# Minibinder changes at the edge strand of a bacterial acetyltransferase

A phenylalanine was the only aromatic residue at this site on a bacterial GCN5-related N-acetyltransferase. It sat on a strand between a run of loop residues and a helix carrying both positive and negative charges. All structures and outcomes below were computed, and none came from binding measurements.

Target sequence: MLVGMEPFEIIKAESSHIPDLCKLLEILFSQEEEFCPDRSKQEAGLRMIIENPDTGFVLAALKHGSIVGMVNILFTVSTALGARVALLEDLIVRPEERRKGIGKGLITEASRCAKQAGCMRLTLLTDGANTTAHHFYQKNGFSYSNMQIFRKLL

Starting 94-residue minibinder: SRRRRKTYRLQAWRVKDEDGKTVYDFSFVIEREDENGKPRWLQQELTDEQYEQVKAQLEELAAERKAAGKPVSLTLEPVSPNLEELSLTFDDDQ

The predicted pose of the binder on its target:
């Protein structure tokens, strides 16, 4: 039945995957000037999601048995919708594996899983200057939101 | 689970090319459960020709199962404004 291009597999991540997921997060965070990689914090954060299904879930993309991509989904609630909604976080694909459908696959299955969990909306935050990422998300069903983000460190 | 539910999903994504022209990207997904009942999704991008071949195979499989009196679900849904999906679901007898 499969007829061409090199396949990959998506799974729901388990605690045994945390070390490899941390390696992916280190790639992402080392490229961010506002964040320094911290293995123990990243591991703790992943465990809080993976080991607590009401918090969200993590999907991993596998190729030849190795994790080549991931996405985090975090659940919350919208009083406006009267329903569960989700934040999409930490979408990353290894640089050498990009533009091969892995990001699209991760978003598609994450959206389906979130909908099955009762979510009525997915929201993500992305760098306003990264037009390539904006185009990618628009192709995958996201629309620009006119809301602005304010943060306060506690 | 003792019964292994399997779902094939054939996806047609409506996208814009470099010139702004609407074109389609096609994908094939096999959704199944592993030995522990956890979902796995095998993903593959398809060419236009592969899309038509897979579509015909899914329709034939659904017809064969229906003719044999076996449970099967074949549905075509607009999953989102940019995604149309043909889904074939059945209980794998393995």
């Amino acid at each position: 039945m499969l007829v061409g291009m090199e396949p990959f597999e998506i799974i729901k991540a388990e605690s045994s995957h945390i070390p490899d997921l941390c390696k992916l997060l280190e790639i992402l965070f080392s490229q961010e000037e506002e964040f320094c990689p911290d293995r123990s914090k990243q591991e703790a954060g992943l465990r809080m999601i993976i080991e607590n299904p009401d918090t969200g879930f993590v999907l991993a993309a596998l190729k030849h048995g190795s994790i080549v991509g991931m996405v985090n989904i975090l659940f919350t609630v919208s009083t406006a919708l009267g329903a569960r909604v989700a934040l999409l976080e930490d979408l990353i694909v290894r640089p050498e594996e990009r533009r091969k459908g892995i990001g699209k696959g991760l978003i598609t299955e994450a959206s389906r899983c979130a909908k099955q969990a009762g979510c009525m909306r997915l929201t993500l935050l992305t760098d306003g200057a990264n037009t390539t990422a904006h185009h990618f998300y628009q192709k995958n069903g996201f629309s620009y939101s006119n809301m602005q983000i304010f943060r306060k460190l506690l | 689970s003792r019964r292994r539910r399997k779902t094939y999903r054939l996806q047609a994504w409506r996208v814009k090319d470099e010139d702004g022209k609407t074109v389609y990207d096609f994908s094939f997904v096999i959704e199944r459960e592993d030995e522990n009942g956890k979902p796995r999704w095998l993903q593959q991008e398809l060419t236009d020709e592969q899309y038509e071949q897979v579509k015909a195979q899914l329709e034939e499989l659904a017809a064969e199962r229906k003719a044999a009196g076996k449970p099967v679900s074949l549905t075509l849904e607009p999953v989102s404004p940019n995604l149309e999906e043909l889904s074939l679901t059945f209980d794998d007898d393995q």

In the starting model, the binder's third strand paired with the target's strand through backbone hydrogen bonds to Phe8 and Ile10. Each trial made changes to the parent sequence, meaning the best binder up to that point.

## Trial 1: Y8K and P39A

Binder Tyr8 had no steady target contact, and Pro39 only grazed target Ile11. The variant showed greatly reduced predicted binding. It could not be placed reliably on the target, which the sparse original contacts did not explain.

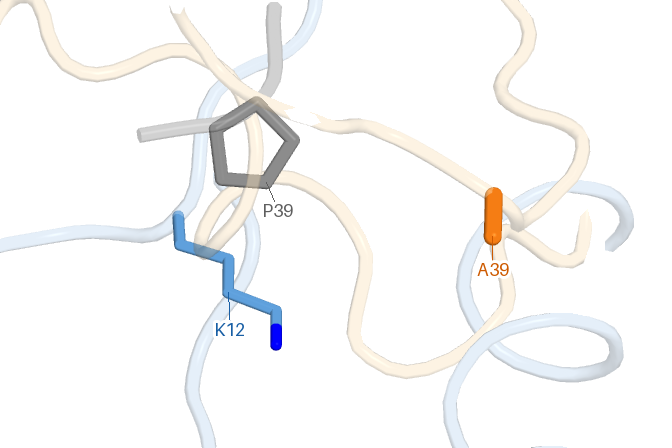
P39A, overlaid on the parent pose near target Lys12, with the old side chain gray, the new one orange and target residues blue. Throughout, dashed lines are the polar contacts of just the one model drawn; the text follows the consensus of the predictions, so the two can differ.

## Trial 2: K38P and Q53R

Binder Lys38 formed a salt bridge with target Glu14, while Gln53 had no lasting contact. Adding K38P and Q53R was predicted to make binding much weaker. No dependable complex emerged. Proline lacks both lysine's charge and a backbone NH, so it may have cost the salt bridge and distorted the pairing strand.

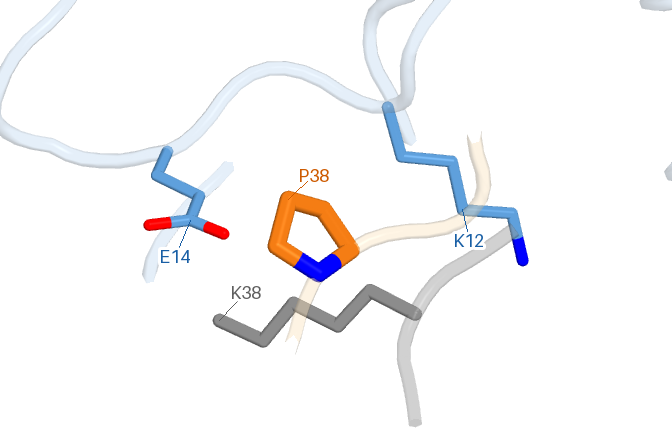
K38P, overlaid on the parent pose near target Lys12 and Glu14.

## Trial 3: Q43L and Q44E

Binder Gln43 paired with target Phe8, lay against Phe8 and Ile10, and hydrogen-bonded to Glu109. Binder Gln44 touched target Leu2 and hydrogen-bonded to the Met5 backbone. With both changed, the target was expected to find the binder a far looser partner. The binding mode became uncertain, perhaps because neither new side chain could donate the hydrogen bonds that glutamine can.

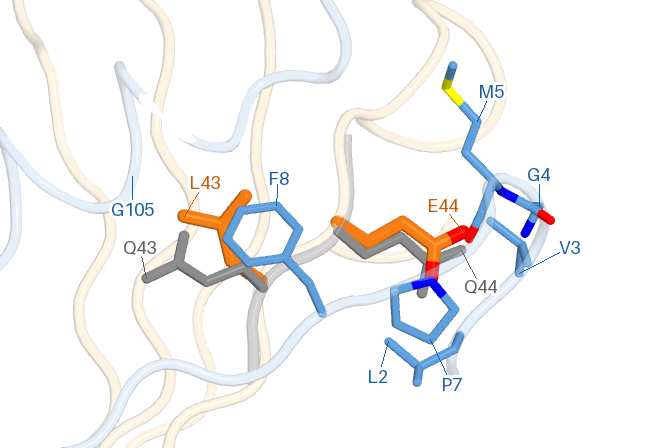
Q43L and Q44E, overlaid on the parent pose near target Met5, Pro7 and Phe8.

## Trial 4: F28W and W41K

Binder Phe28 rested on target Leu2. Binder Trp41 paired with target Ile10, covered Ile10, Ile11, Lys12, Glu109 and Cys113, and hydrogen-bonded to Glu109. Binding was expected to decrease sharply relative to the parent sequence. The model settled on no clear arrangement. Losing the broad indole ring was a plausible cause, though F28W was not tested separately.

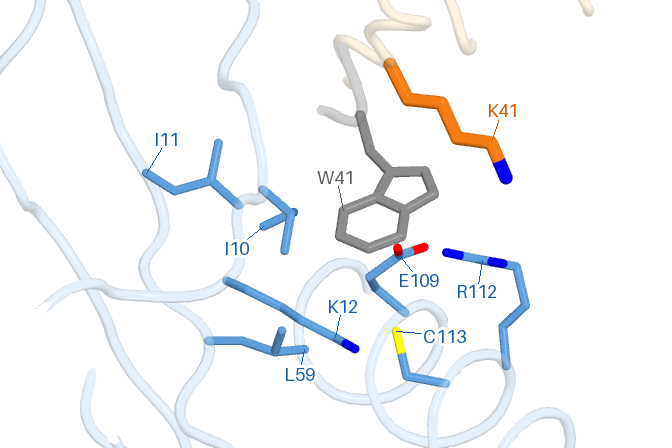
W41K among target Ile10, Ile11, Glu109 and Cys113.

## Trial 5: R32K and Q50R

Binder Arg32 made a salt bridge with target Glu9, and Gln50 hydrogen-bonded to the backbone of target Val3. The two changes severely compromised predicted affinity. No reliable pose was found. Lysine's shorter reach or arginine's extra length may have upset these polar contacts.

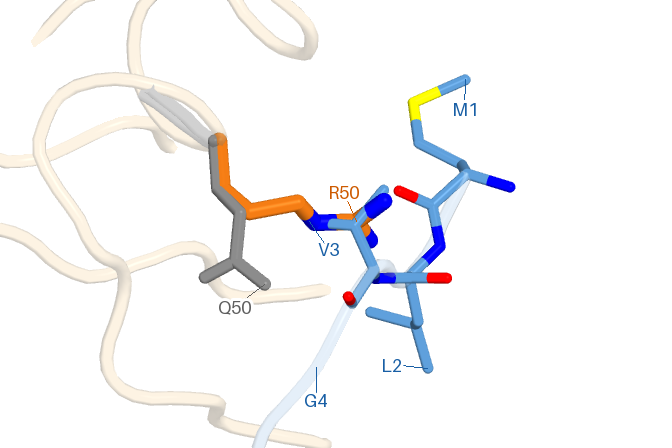
Q50R, overlaid on the parent pose near target Leu2 and Val3.

## Trial 6: F28L and L61M

Binder Phe28 leaned on target Leu2, whereas Leu61, in the binder's helix, made no steady contact. The variant showed improved binding in the prediction and became the parent sequence. Neither new residue touched the target consistently, so the contacts did not explain the gain. An effect on the binder's own packing was possible.

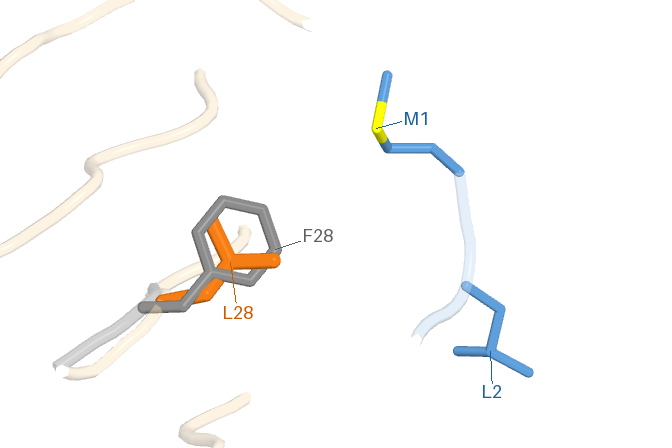
F28L near target Met1 and Leu2.

## Trial 7: Q43N and E85D

Binder Gln43 contacted target Phe8, Ile10 and Glu109, and Glu85 formed a salt bridge with target Arg112. Shortening both side chains was predicted to make binding weaker. Asn43 kept its contacts with Phe8 but lost Ile10 and Glu109, while Asp85 hardly reached Arg112. Gains elsewhere, including a salt bridge from binder Asp25 to target Lys104, apparently did not offset the lost reach.

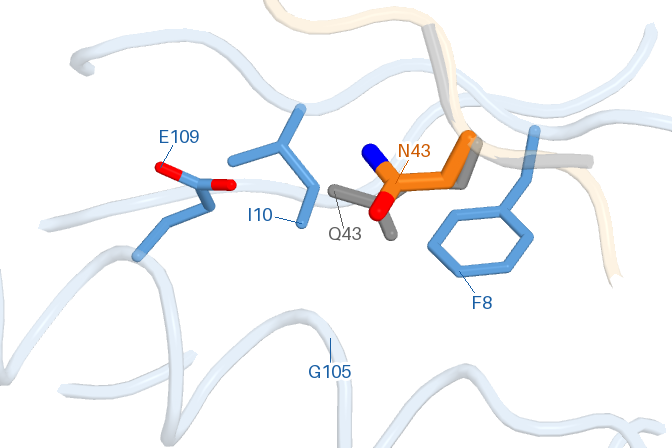
Q43N near target Phe8, Ile10 and Glu109.

## Trial 8: R9D and P39Q

Binder Arg9 lay against target Arg112 despite their like charges, and Pro39 brushed the target strand from Ile10 to Lys12. The target was expected to find this variant a much looser partner. Its position could not be established. Aspartate might seem a better match for Arg112, but it gave up arginine's long packing surface, and losing proline may also have loosened the binder's backbone.

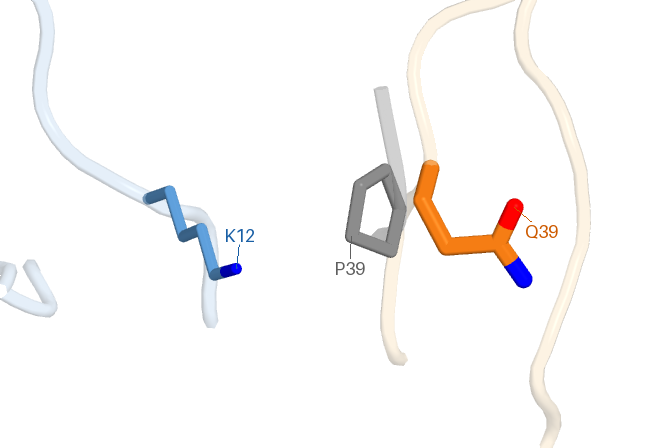
P39Q near target Lys12.

## Trial 9: R9H and K38F

Binder Arg9 ran alongside target Arg112, while Lys38 now only skimmed target Glu14. Binding was expected to fall far below that of the parent sequence. The complex was again poorly defined. Histidine may have been too short to stand in for arginine, and phenylalanine offered Glu14 no complementary charge.

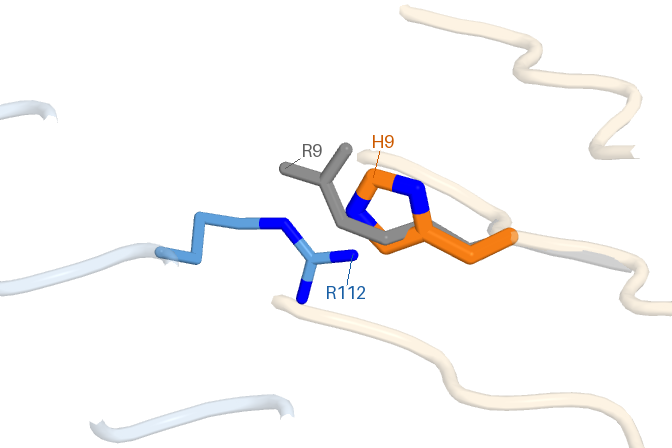
R9H, overlaid on the parent pose near target Arg112.

## Trial 10: R40K and Q44A

Binder Arg40 lay across target Glu9 and Ile11 and formed a salt bridge with Glu9. Binder Gln44 lightly touched target Val3, Met5 and Pro7. The changes heavily compromised modelled affinity, leaving no trustworthy pose. Lysine kept the charge but not the flat guanidinium group, which may have mattered, and alanine's low strand propensity could also have contributed.

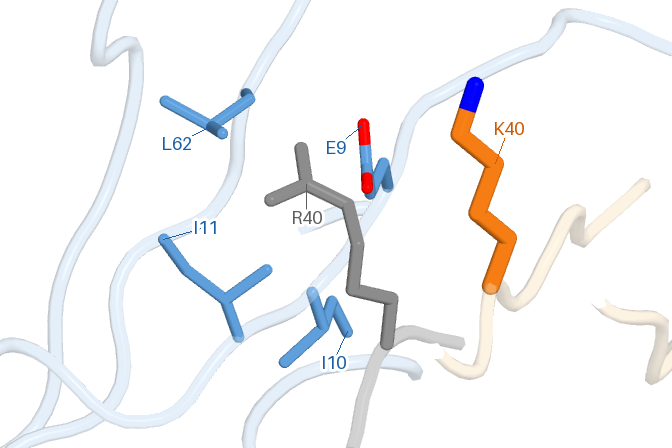
R40K near target Glu9 and Ile11.

## Trial 11: Q44Y and M61I

Binder Gln44 made only glancing contact with target Val3, Met5 and Pro7, and Met61 had no steady partner. The variant showed essentially unchanged predicted binding, and the parent sequence stayed. Tyr44 settled against target Leu2, Met5 and Pro7, and binder Arg9 and Glu45 gained salt bridges to target Glu109 and Lys104. These extra contacts brought no clear benefit.

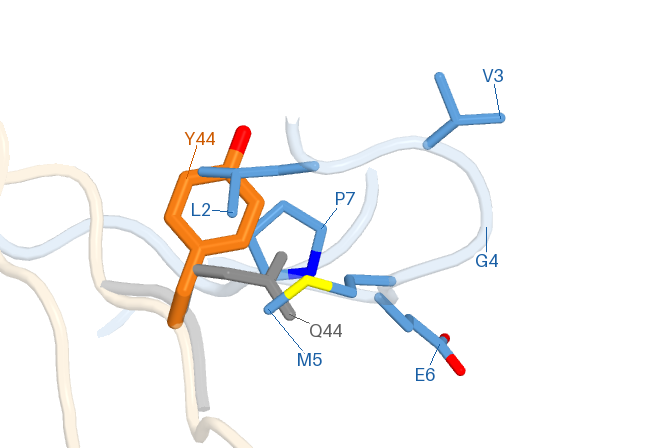
Q44Y near target Leu2, Met5 and Pro7.

## Trial 12: R9L and L42H

Binder Arg9 rested against target Arg112, and Leu42 grazed target Pro7, Phe8 and Glu9. Adding R9L and L42H was predicted to make binding far weaker. No convincing complex formed. Every replacement of Arg9 had now fared badly, which suggested a need for arginine, although each had come with a second change.

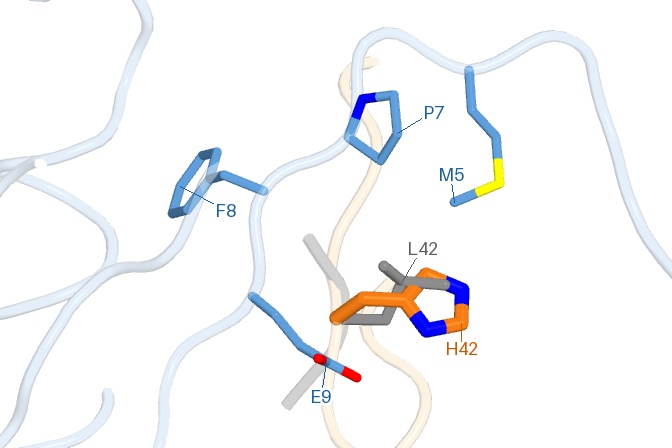
L42H, overlaid on the parent pose near target Pro7, Phe8 and Glu9.

## Trial 13: L42K and Q43M

Binder Leu42 sat at the fringe of target Pro7, Phe8 and Glu9, while Gln43 touched Phe8 and Ile10 and hydrogen-bonded to Glu109. The target was expected to find the variant a looser partner. Lys42 met Pro7 and Glu9, but binder Arg40 stopped packing against Glu9. Met43 extended to target Gly105 and Glu109 without the side-chain hydrogen bond, so nonpolar bulk alone seemed insufficient there.

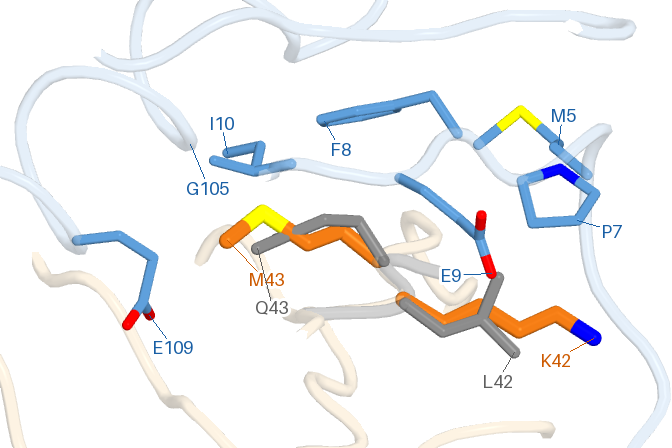
Q43M and L42K near target Pro7, Phe8, Glu9, Ile10 and Glu109.

## Trial 14: Q44V and M61K

Binder Gln44 skimmed target Val3, Met5 and Pro7, and Met61 lacked a regular contact. Binding was expected to stay about level with the parent sequence, which was retained. Val44 only brushed Pro7, Lys61 found no partner, and binder Arg9 gained a salt bridge to target Glu109. Both positions seemed to tolerate quite different side chains.

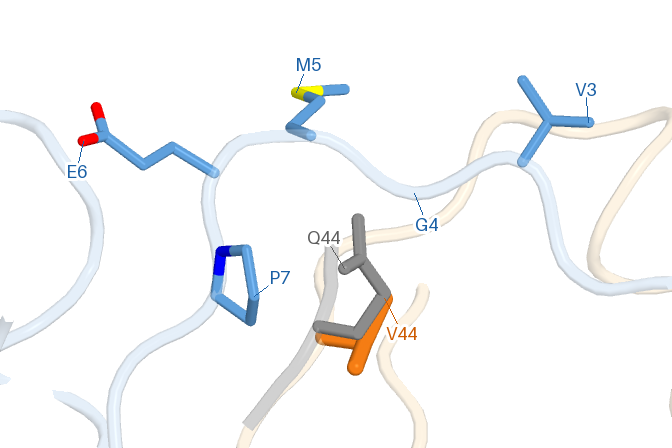
Q44V near target Met5 and Pro7.

## Trial 15: W13F and D25E

Binder Trp13 lay on target Lys104 and Thr108, and Asp25 scarcely reached Lys104. The changes boosted predicted affinity, and both were carried forward. Phe13 kept the same packing partners, while Glu25 formed salt bridges with target Lys104 and Lys139. Binder Val15 also met Lys139, and Glu45 bridged to Lys104. The longer acid probably suited these lysines better, though the smaller ring may have helped by making room.

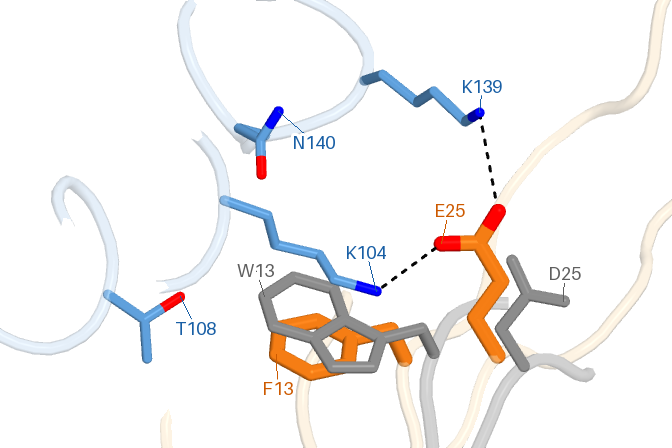
W13F and D25E near target Lys104, Thr108 and Lys139.

## Trial 16: Q43W and E45V

Binder Gln43 contacted target Phe8 and Ile10 and hydrogen-bonded to Glu109, while Glu45 formed a salt bridge with target Lys104. The variant showed improved modelled binding and became the parent sequence.

Trp43 kept the strand pairing and the Glu109 hydrogen bond while spreading over target Phe8, Ile10, Gly105, Thr108 and Glu109. Val45 traded the salt bridge for packing on target Met5. Elsewhere, binder Arg9 bridged to Glu109 and Gln44 lost its hydrogen bond to Met5. Tryptophan plausibly combined bulk with a donor that reached Glu109, as leucine, asparagine and methionine had not, but its share of the gain was not isolated.

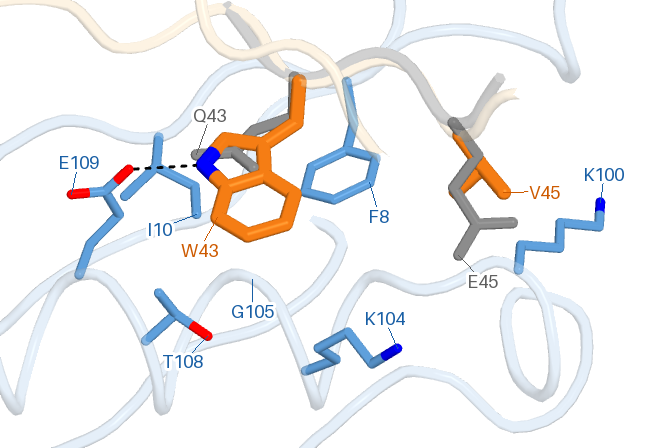
Q43W and E45V near target Phe8, Ile10, Lys104, Gly105 and Glu109.

## Trial 17: W41Y and Q44S

Binder Trp41 paired with target Ile10 and covered Ile10, Ile11, Glu109 and Cys113, while Gln44 grazed target Leu2 and Pro7. Adding W41Y and Q44S was predicted to make binding weaker. Tyr41 kept the pairing but lost Ile11 and Cys113, and binder Val45 left target Met5. Ser44 hydrogen-bonded to the backbone of target Gly4, and binder Tyr8 and Gln57 reached Leu2, but these gains apparently could not make up for the smaller ring.

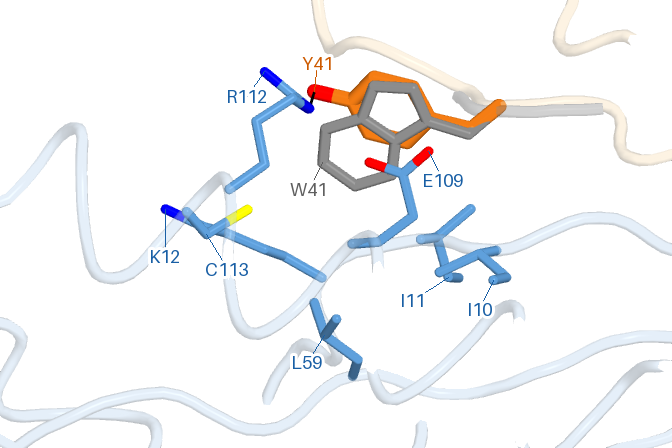
W41Y among target Ile10, Ile11, Glu109 and Cys113.

## Trial 18: N36K and E84T

Neither binder Asn36, in a loop, nor Glu84 had a steady target contact. The target was expected to find the variant a roughly unchanged partner, and the parent sequence stood. Lys36 made a salt bridge with target Glu14, while binder Val45 lost its contact with target Met5. An exposed salt bridge at the rim may have been worth little.

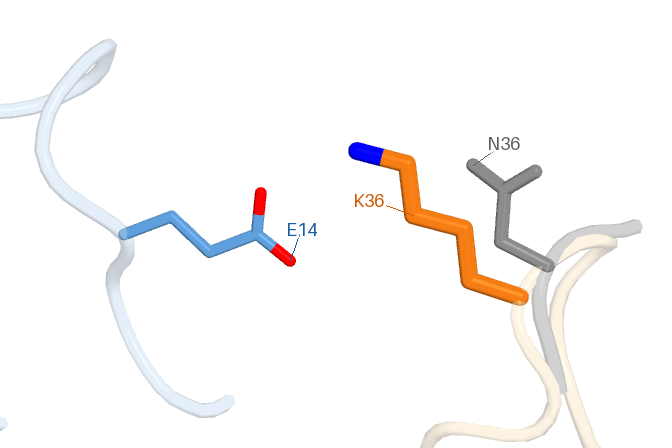
N36K near target Glu14.

## The best design and what the target wanted

The best design came from trial 16 and carried W13F, D25E, F28L, Q43W, E45V and L61M. Its interface was modelled with confidence, and its predicted binding was far better than that of the starting design.

Final sequence: SRRRRKTYRLQAFRVKDEDGKTVYEFSLVIEREDENGKPRWLWQVLTDEQYEQVKAQLEEMAAERKAAGKPVSLTLEPVSPNLEELSLTFDDDQ

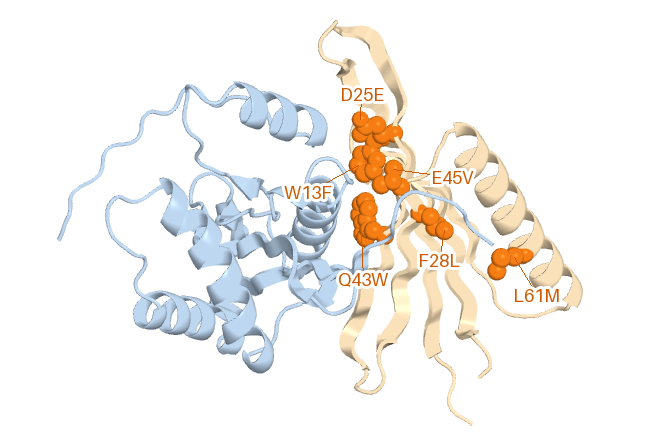
The final complex, with the target pale blue, the binder pale orange and side chains that differ from the start as orange spheres.

The predictions favored a binder strand paired with target Phe8 and Ile10 and carrying tryptophans at positions 41 and 43. Trp41 covered target Ile10, Ile11 and Cys113, while Trp43 lay between the target's strand and helix and donated a hydrogen bond to Glu109.

Around this core, they favored long charged side chains: binder Arg32 and Arg40 for target Glu9, Arg9 for Glu109, Glu25 for Lys104 and Lys139, and Glu85 for Arg112. Binder Phe13 and Val15 packed against those two lysines. Along the target's N-terminal loop, binder Val45 and Val54 met Met5 and Leu2, and Gln50 hydrogen-bonded to the Val3 backbone.

Because changes came in pairs, the cautions for single positions were inferences. The predictions argued against a smaller residue at binder position 41, a side chain at 43 unable to hydrogen-bond to target Glu109, and replacing binder Arg9, Lys38, Pro39 or Leu42. They also disfavored swapping lysine for the arginines facing target Glu9. Extra contacts from binder positions 36 and 44 offered no clear predicted gain.